Student: The target is a Tox-REase-5 domain-containing protein from Sphingobacteriaceae.

Target sequence: MKFNGINNGTLLEAKSSYDNFVNKNGEFQDWFIGKDPLVDQARRQLEAANGSVIEWNFSSQKSLNATKTLFEQNNIRSILLKYTPIN

Starting nanobody, numbered sequentially: EVQLQASGGGLVQAGGSLRLSCAASRSISSLLYVGWYRQAPGKQRELVASISDSGKTHYPDSVKGRFAISRDNAENTVYLQMNSLKPEDTAVYYCNTLDKDLEPFWGQGTQVTVSS

Modelled complex:
Amino acid sequence: MKFNGINNGTLLEAKSSYDNFVNKNGEFQDWFIGKDPLVDQARRQLEAANGSVIEWNFSSQKSLNATKTLFEQNNIRSILLKYTPIN
Amino acid sequence: EVQLQASGGGLVQAGGSLRLSCAASRSISSLLYVGWYRQAPGKQRELVASISDSGKTHYPDSVKGRFAISRDNAENTVYLQMNSLKPEDTAVYYCNTLDKDLEPFWGQGTQVTVSS
Repeated sequence: MKFNGINNGTLLEAKSSYDNFVNKNGEFQDWFIGKDPLVDQARRQLEAANGSVIEWNFSSQKSLNATKTLFEQNNIRSILLKYTPIN
Repeated sequence: EVQLQASGGGLVQAGGSLRLSCAASRSISSLLYVGWYRQAPGKQRELVASISDSGKTHYPDSVKGRFAISRDNAENTVYLQMNSLKPEDTAVYYCNTLDKDLEPFWGQGTQVTVSS
């Protein structure tokens, strides 16, 4: 299981922008095939974390919001989603 | 990191055809997704075709039946066949990938101009 880093016991994942896959309602497009892989990645990380906190860091608020909606729709509630703008 | 080289754009008469190519710097069998997008002046970038690692394709209604995406794993290249071109198809066309770590990569654009 891969994480981009660890900070004070929190497992960190850095996410690139997915803005081109997000519709005007702030949700991932129906045709975006990355949705199931994103959910699968989140579930594998939660299984591997063994109780550690997981934080996903996004450079885009739009990508964060779409991921939040996707996670809610898939009952993923224990990953922290944080907006971390580049500069 | 995946480097992408898009080519095949040009000037074509309405009703004509063009074939765009997107060559990847490493095996395209390792990519979950390859897509073509276009952006016309003053408009948002929009998807025109995509193909997954399993070969599943998607097209918006504006190009369905006219455009066909395909992949050649031996050549590490994804193609976009554009038929029955209309002036509304005039745009810069970009290819884009999503790798197994869910990292997106973009190629340089290639200009397609359809004259009436």

Tutor: Every structure and effect on binding here is a computer prediction, not a measurement.

Student: What happens with L to R at position 32 and L to Y at position 102?

Tutor: Predicted binding is weaker. Originally, the binder's L32, in CDR1, rests against target P37. Its L102, in CDR3, packs against target P37 and L38 and makes a backbone hydrogen bond to target Y18. The variant has no reliable pose. Added charge or bulk may suit this nonpolar patch poorly, but the two effects cannot be separated.

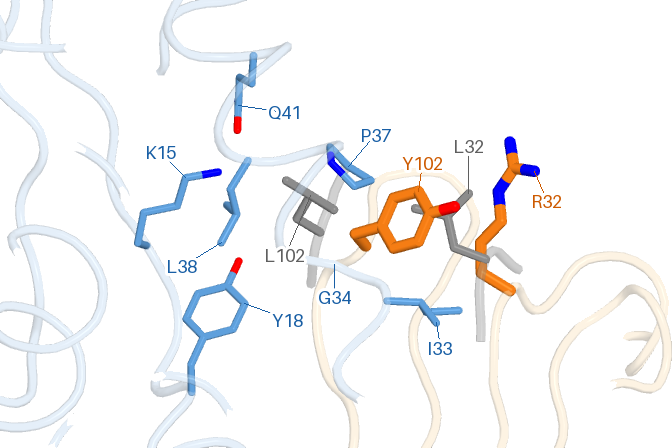
L to R at position 32 and L to Y at position 102 near target Y18, P37 and L38, with old side chains gray, new ones orange and target residues blue. In every panel, a dashed line is a polar contact in that particular model; a bond that most other predictions lack is treated as absent in the text.

Student: What about H to I at position 58 with L to Y at position 98?

Tutor: That is a far poorer predicted binder. In the starting design, H58 in CDR2 lies against target W31, and L98 in CDR3 against target F32. With both replaced, the calculation finds no dependable placement. Tyrosine might crowd the leucine's site, though this pair alone cannot show that.

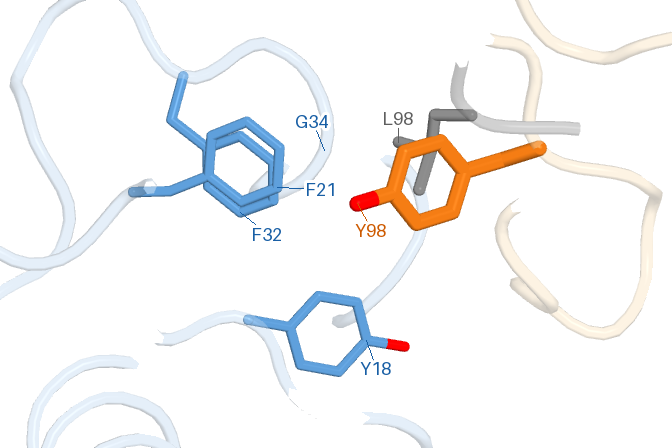
L to Y at position 98, with target Y18, F21 and F32.

Student: And L to F at position 102 by itself?

Tutor: The calculation disfavors it, and the pose becomes uncertain. Phenylalanine is nonpolar like leucine, so hydrophobicity alone seems insufficient. A flat, rigid ring may fit against the target's helical P37 and L38 less well than a branched chain.

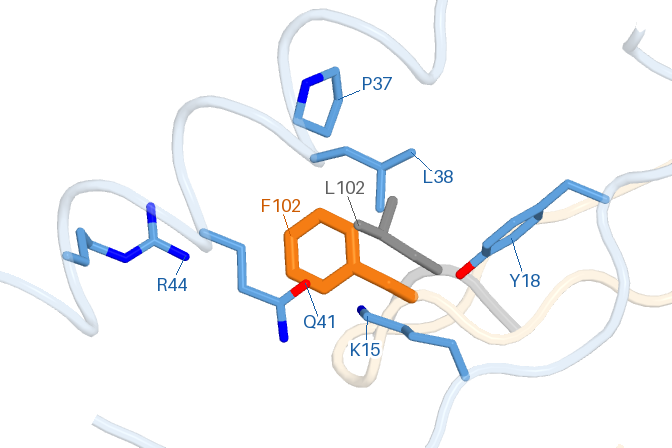
L to F at position 102, with target Y18, P37 and L38.

Student: How does Y to F at position 33 fare?

Tutor: Predicted binding is about the same, so the starting design remains the running best. The binder's Y33, in CDR1, packs against target F21, W31 and I33. Phenylalanine keeps F21 and I33 and trades W31 for F32, while binder L102 picks up target Q41. The tyrosine hydroxyl appears dispensable.

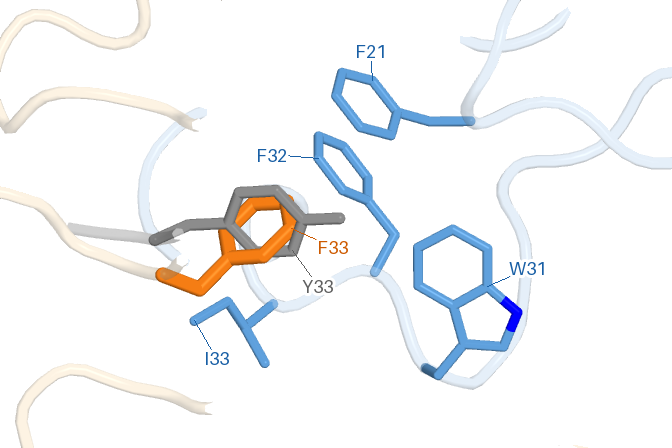
Y to F at position 33, with target F21, W31, F32 and I33.

Student: What does L to H at position 102 do?

Tutor: It makes predicted binding much weaker. Leucine's contacts with target Y18, P37 and L38 give way to an unresolved pose. Histidine brings both a ring and polar nitrogens, which plausibly match that nonpolar surface badly.

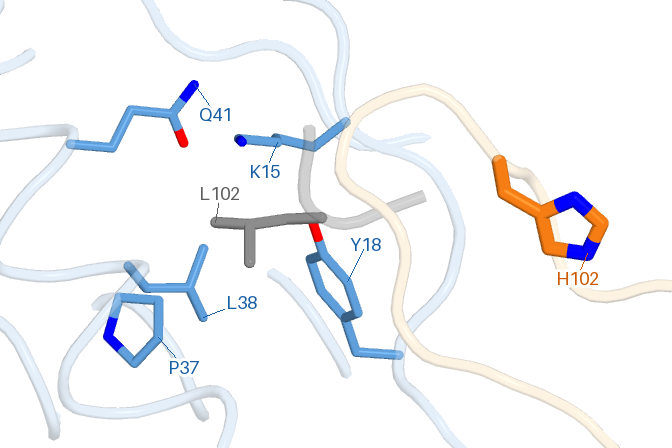
L to H at position 102, overlaid on the earlier pose, with target Y18, P37 and L38.

Student: Suppose we combine N to Q at position 96, L to N at position 98 and L to V at position 102?

Tutor: This variant is strongly disfavored by the calculation and cannot be placed with confidence. Binder N96, in CDR3, only grazes target F21, whereas the leucines pack against target F32 and the P37 helix. Making one leucine polar and shortening the other could undermine both patches, although no single mutation can be blamed.

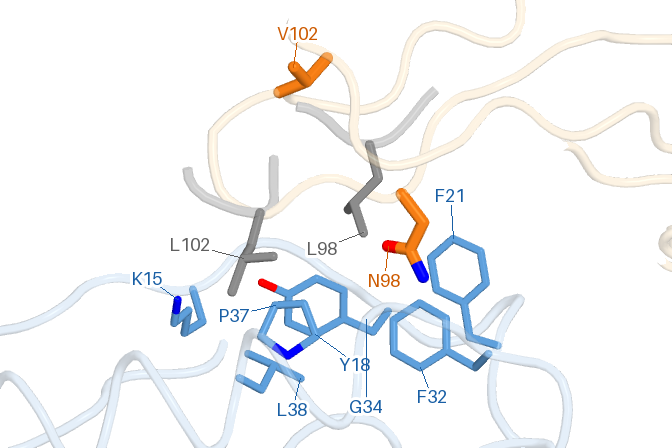
L to N at position 98 and L to V at position 102, overlaid on the earlier pose, with target F32, P37 and L38.

Student: And H to M at position 58, L to T at position 98 and L to D at position 102?

Tutor: Again predicted binding is far weaker, with no trustworthy pose. The original residues cover target W31, F32 and the P37 helix, respectively. Threonine and aspartate offer less nonpolar surface than leucine, a possible cause that the combination does not isolate.

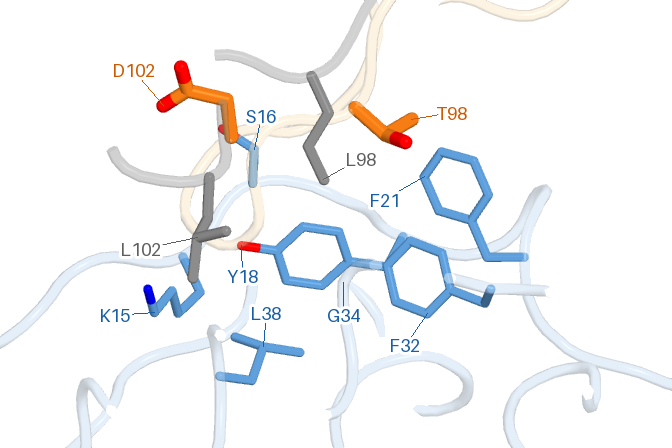
L to T at position 98 and L to D at position 102, overlaid on the earlier pose, with target Y18, F32 and L38.

Student: What comes of Y to M at position 33, H to I at position 58 and L to Y at position 102?

Tutor: A much poorer predicted binder. Binder Y33 and H58 both lean on target W31, so this alters that patch along with L102's site, and no convincing pose emerges. The result fits the earlier trouble with rings at 102, without proving that cause.

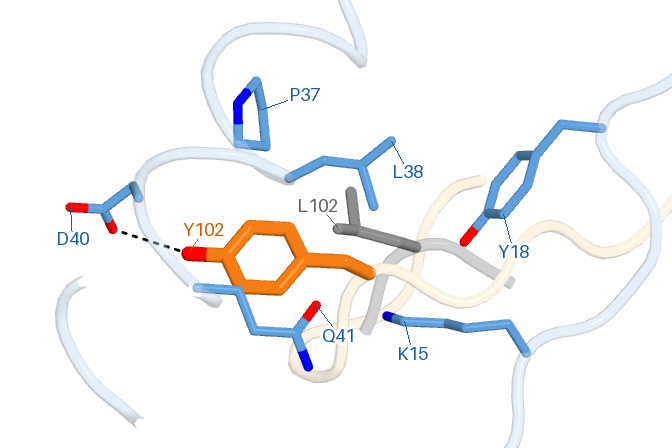
L to Y at position 102, with target Y18, P37, L38 and Q41.

Student: What about H to I at position 58 alone?

Tutor: Predicted binding is essentially unchanged, and the running best stays. Histidine packs against target W31, while isoleucine merely brushes W31 and I33. Perhaps in compensation, the binder's framework Y37 gains target F21 and W31, and L102 reaches target Q41. This suggests the earlier losses involving I58 owe more to the accompanying mutations.

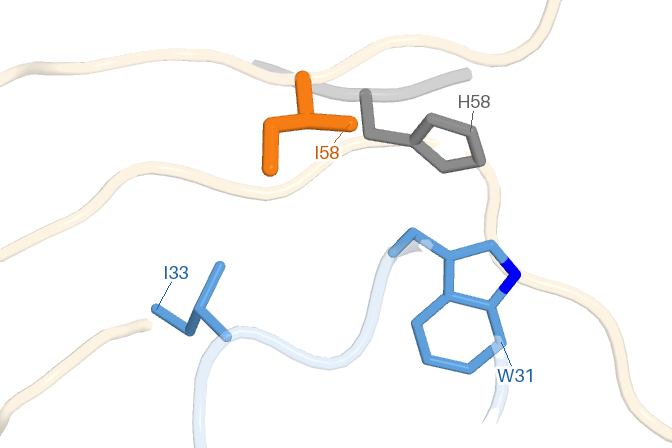
H to I at position 58, with target W31 and I33.

Student: And L to V at position 98?

Tutor: The calculation heavily disfavors it. Leucine reaches target F32, but valine leaves the binder without a credible pose. Valine is shorter and branches right beside the backbone, so I infer that this site depends on leucine's reach and shape.

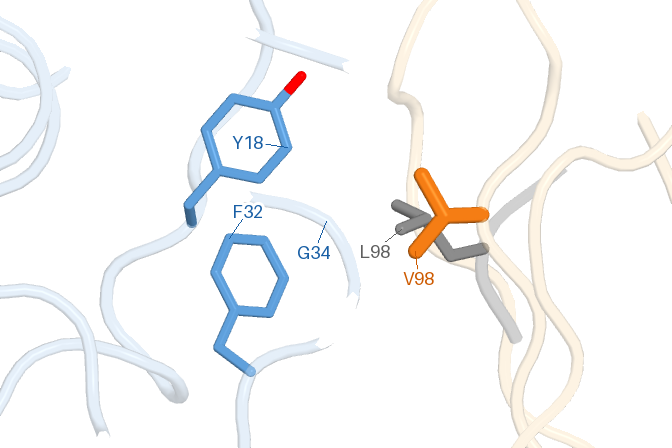
L to V at position 98, with target Y18, F32 and G34.

Student: What happens with P to V at position 104?

Tutor: Predicted binding is stronger, and this becomes the running best. The proline, in CDR3, packs only against target S16. Valine keeps that contact, adds target Y18 and F21, and forms a backbone hydrogen bond to S16. Unlike proline, it has a backbone NH to donate, which may explain the bond. Binder L102 also gains target Q41, but that occurs in the neutral variants too.

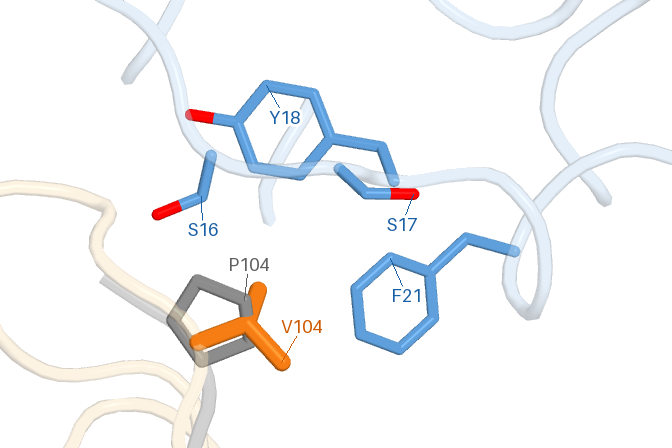
P to V at position 104, with target S16, Y18 and F21.

Student: From there, what about S to L at position 52, L to V at position 98 and V to Q at position 104?

Tutor: Predicted binding is far weaker. In the running best, binder S52 in CDR2 touches target I33, L98 meets F32, and V104 lies against S16, Y18 and F21. The variant has no reliable placement. Valine at 98 is already damaging alone, so we learn little about the other mutations.

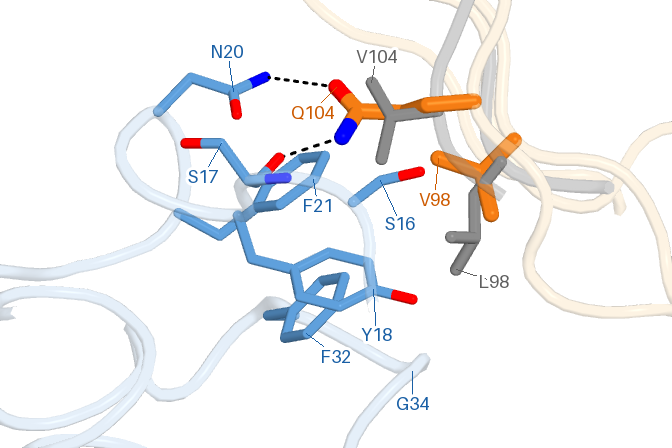
L to V at position 98 and V to Q at position 104, with target S16, Y18, F21 and F32.

Student: And S to T at position 52 with E to D at position 103?

Tutor: The pair is favored by the calculation and joins V104 in the running best. Threonine packs against target I33, as serine does. In CDR3, both E103 and its replacement only skim target S16, and binder L32 loses target P37. Threonine's extra methyl might suit I33, but the contacts do not explain the gain or assign it to either mutation.

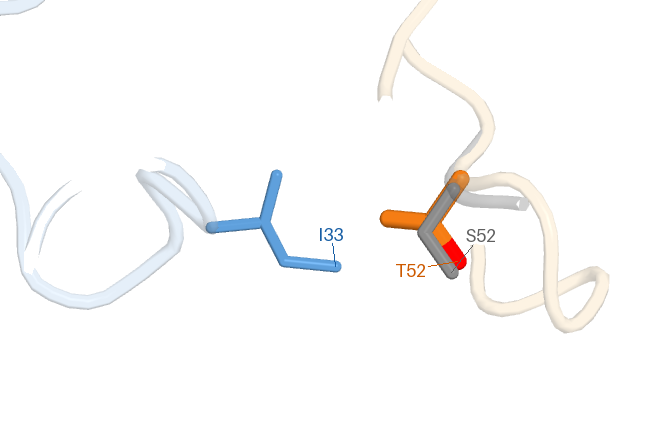
S to T at position 52, with target I33.

Student: How about Y to W at position 33 with L to K at position 98?

Tutor: That gives a far poorer predicted binder, whose pose is uncertain. Binder Y33 sits against target F21, W31 and I33, and L98 against F32. A larger ring could crowd this hydrophobic cluster, and lysine could bury a charge there. Either or both may matter.

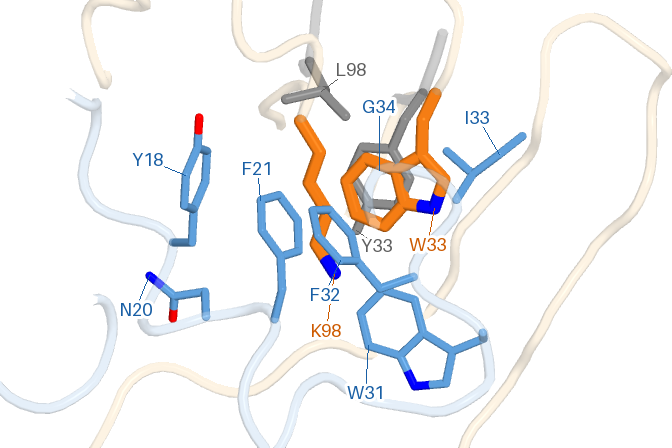
Y to W at position 33 and L to K at position 98, overlaid on the earlier pose, with target F21, W31, F32 and I33.

Student: What does N to S at position 96 do?

Tutor: It weakens predicted binding. Asparagine makes marginal contact with target F21, and the shorter serine has no lasting contact with the target. So small a difference hardly explains the result; asparagine may also help support CDR3.

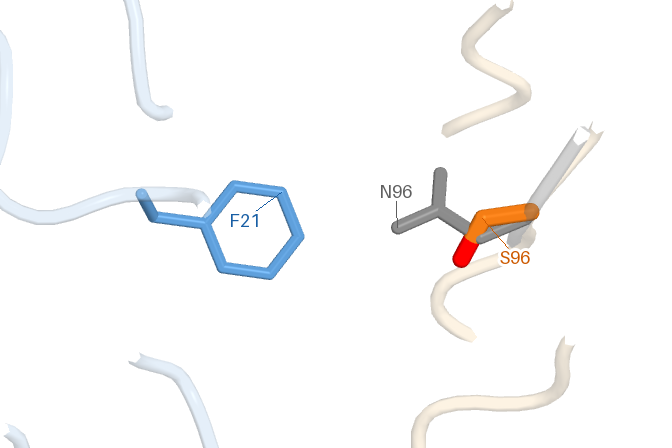
N to S at position 96, with target F21.

Student: And Y to Q at position 33, K to R at position 100 and D to E at position 101?

Tutor: Predicted binding is much stronger, and all three enter the running best. Glutamine gives up tyrosine's packing against target F21 and W31, keeps I33, and hydrogen bonds to the backbone of W31 and I33. Its amide can both donate and accept, which suits exposed loop backbone. In CDR3, neither residue at 100 holds a target contact, and E101 loses aspartate's faint touch on target Q41. Glutamine is the likeliest contributor, but no variant isolates it.

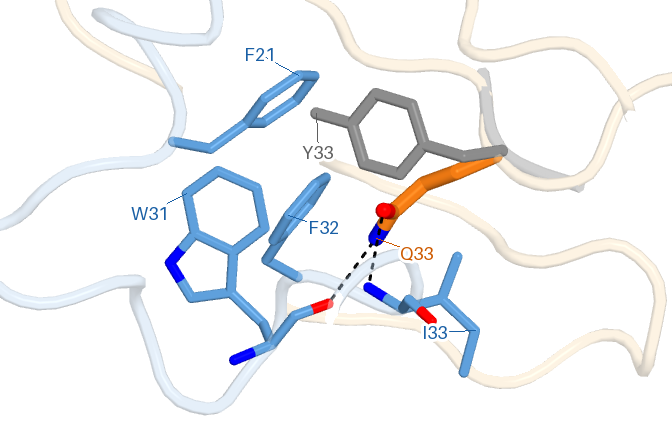
Y to Q at position 33, with target F21, W31, F32 and I33.

Student: On that design, what about L to D at position 102?

Tutor: It is sharply disfavored by the calculation. Aspartate retains the backbone hydrogen bond to target Y18, touches G34 and L38, and even bonds to the backbone of L38. However, leucine's packing against P37 and Q41 disappears. The added bond apparently cannot repay that loss and the cost of putting charge on a largely nonpolar surface.

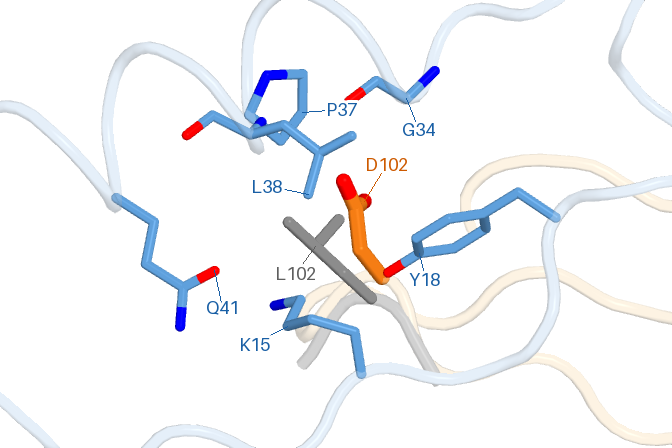
L to D at position 102, with target Y18, G34, P37, L38 and Q41.

Student: And N to M at position 96, L to I at position 98 and D to H at position 103?

Tutor: Predicted binding is much weaker. Methionine packs against target F21, which asparagine only grazes, and isoleucine adds target Y18 and F21 to F32. Binder L32 gains target I33, and binder Y37 bonds to the backbone of target N20. But histidine loses the hydrogen bond that D103 now makes to target S16, and binder V104 loses F21. The new packing may displace better interactions, though the individual effects are unknown.

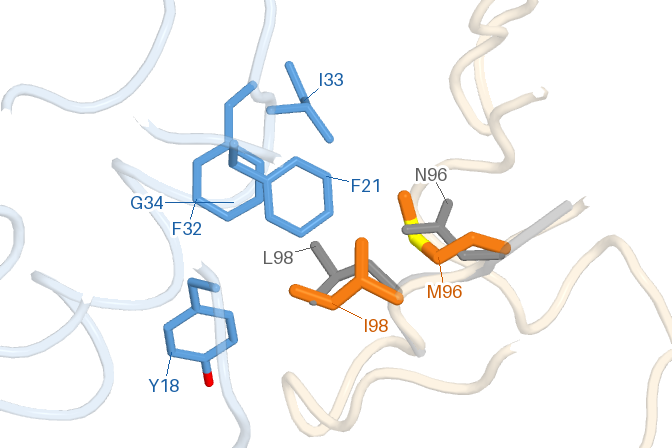
N to M at position 96 and L to I at position 98, with target Y18, F21 and F32.

Student: Which design is best overall?

Tutor: The one carrying Q33, T52, R100, E101, D103 and V104. It is a far better predicted binder than the start, with a confidently modelled interface.

Its sequence is: EVQLQASGGGLVQAGGSLRLSCAASRSISSLLQVGWYRQAPGKQRELVASITDSGKTHYPDSVKGRFAISRDNAENTVYLQMNSLKPEDTAVYYCNTLDRELDVFWGQGTQVTVSS

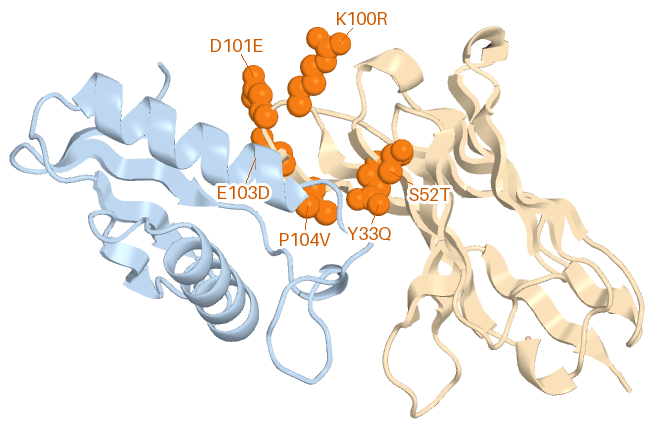
The final complex, with the target pale blue, the binder pale orange and side chains that differ from the start as orange spheres.

Student: So what does this target want from a binder?

Tutor: The predictions favor leucine at binder position 98, against target F32, and at 102, against target P37, L38 and Q41. They favor valine over proline at 104, where it bonds to target S16 through its backbone and packs against Y18 and F21.

As parts of combinations, they favor glutamine at 33 for the backbone of target W31 and I33, threonine at 52 beside I33, and aspartate at 103 for S16. Around these, binder L47 and H58 cover target W31, with 58 tolerating isoleucine, while binder Y37 and W106 pack against target N20.

The predictions argue against shortening L98 or N96, and against rings or negative charge at 102. Extra contacts alone do not guarantee stronger predicted binding; the favored design keeps closely fitting aliphatic side chains on the nonpolar patches and hydrogen bonds along the target's loops.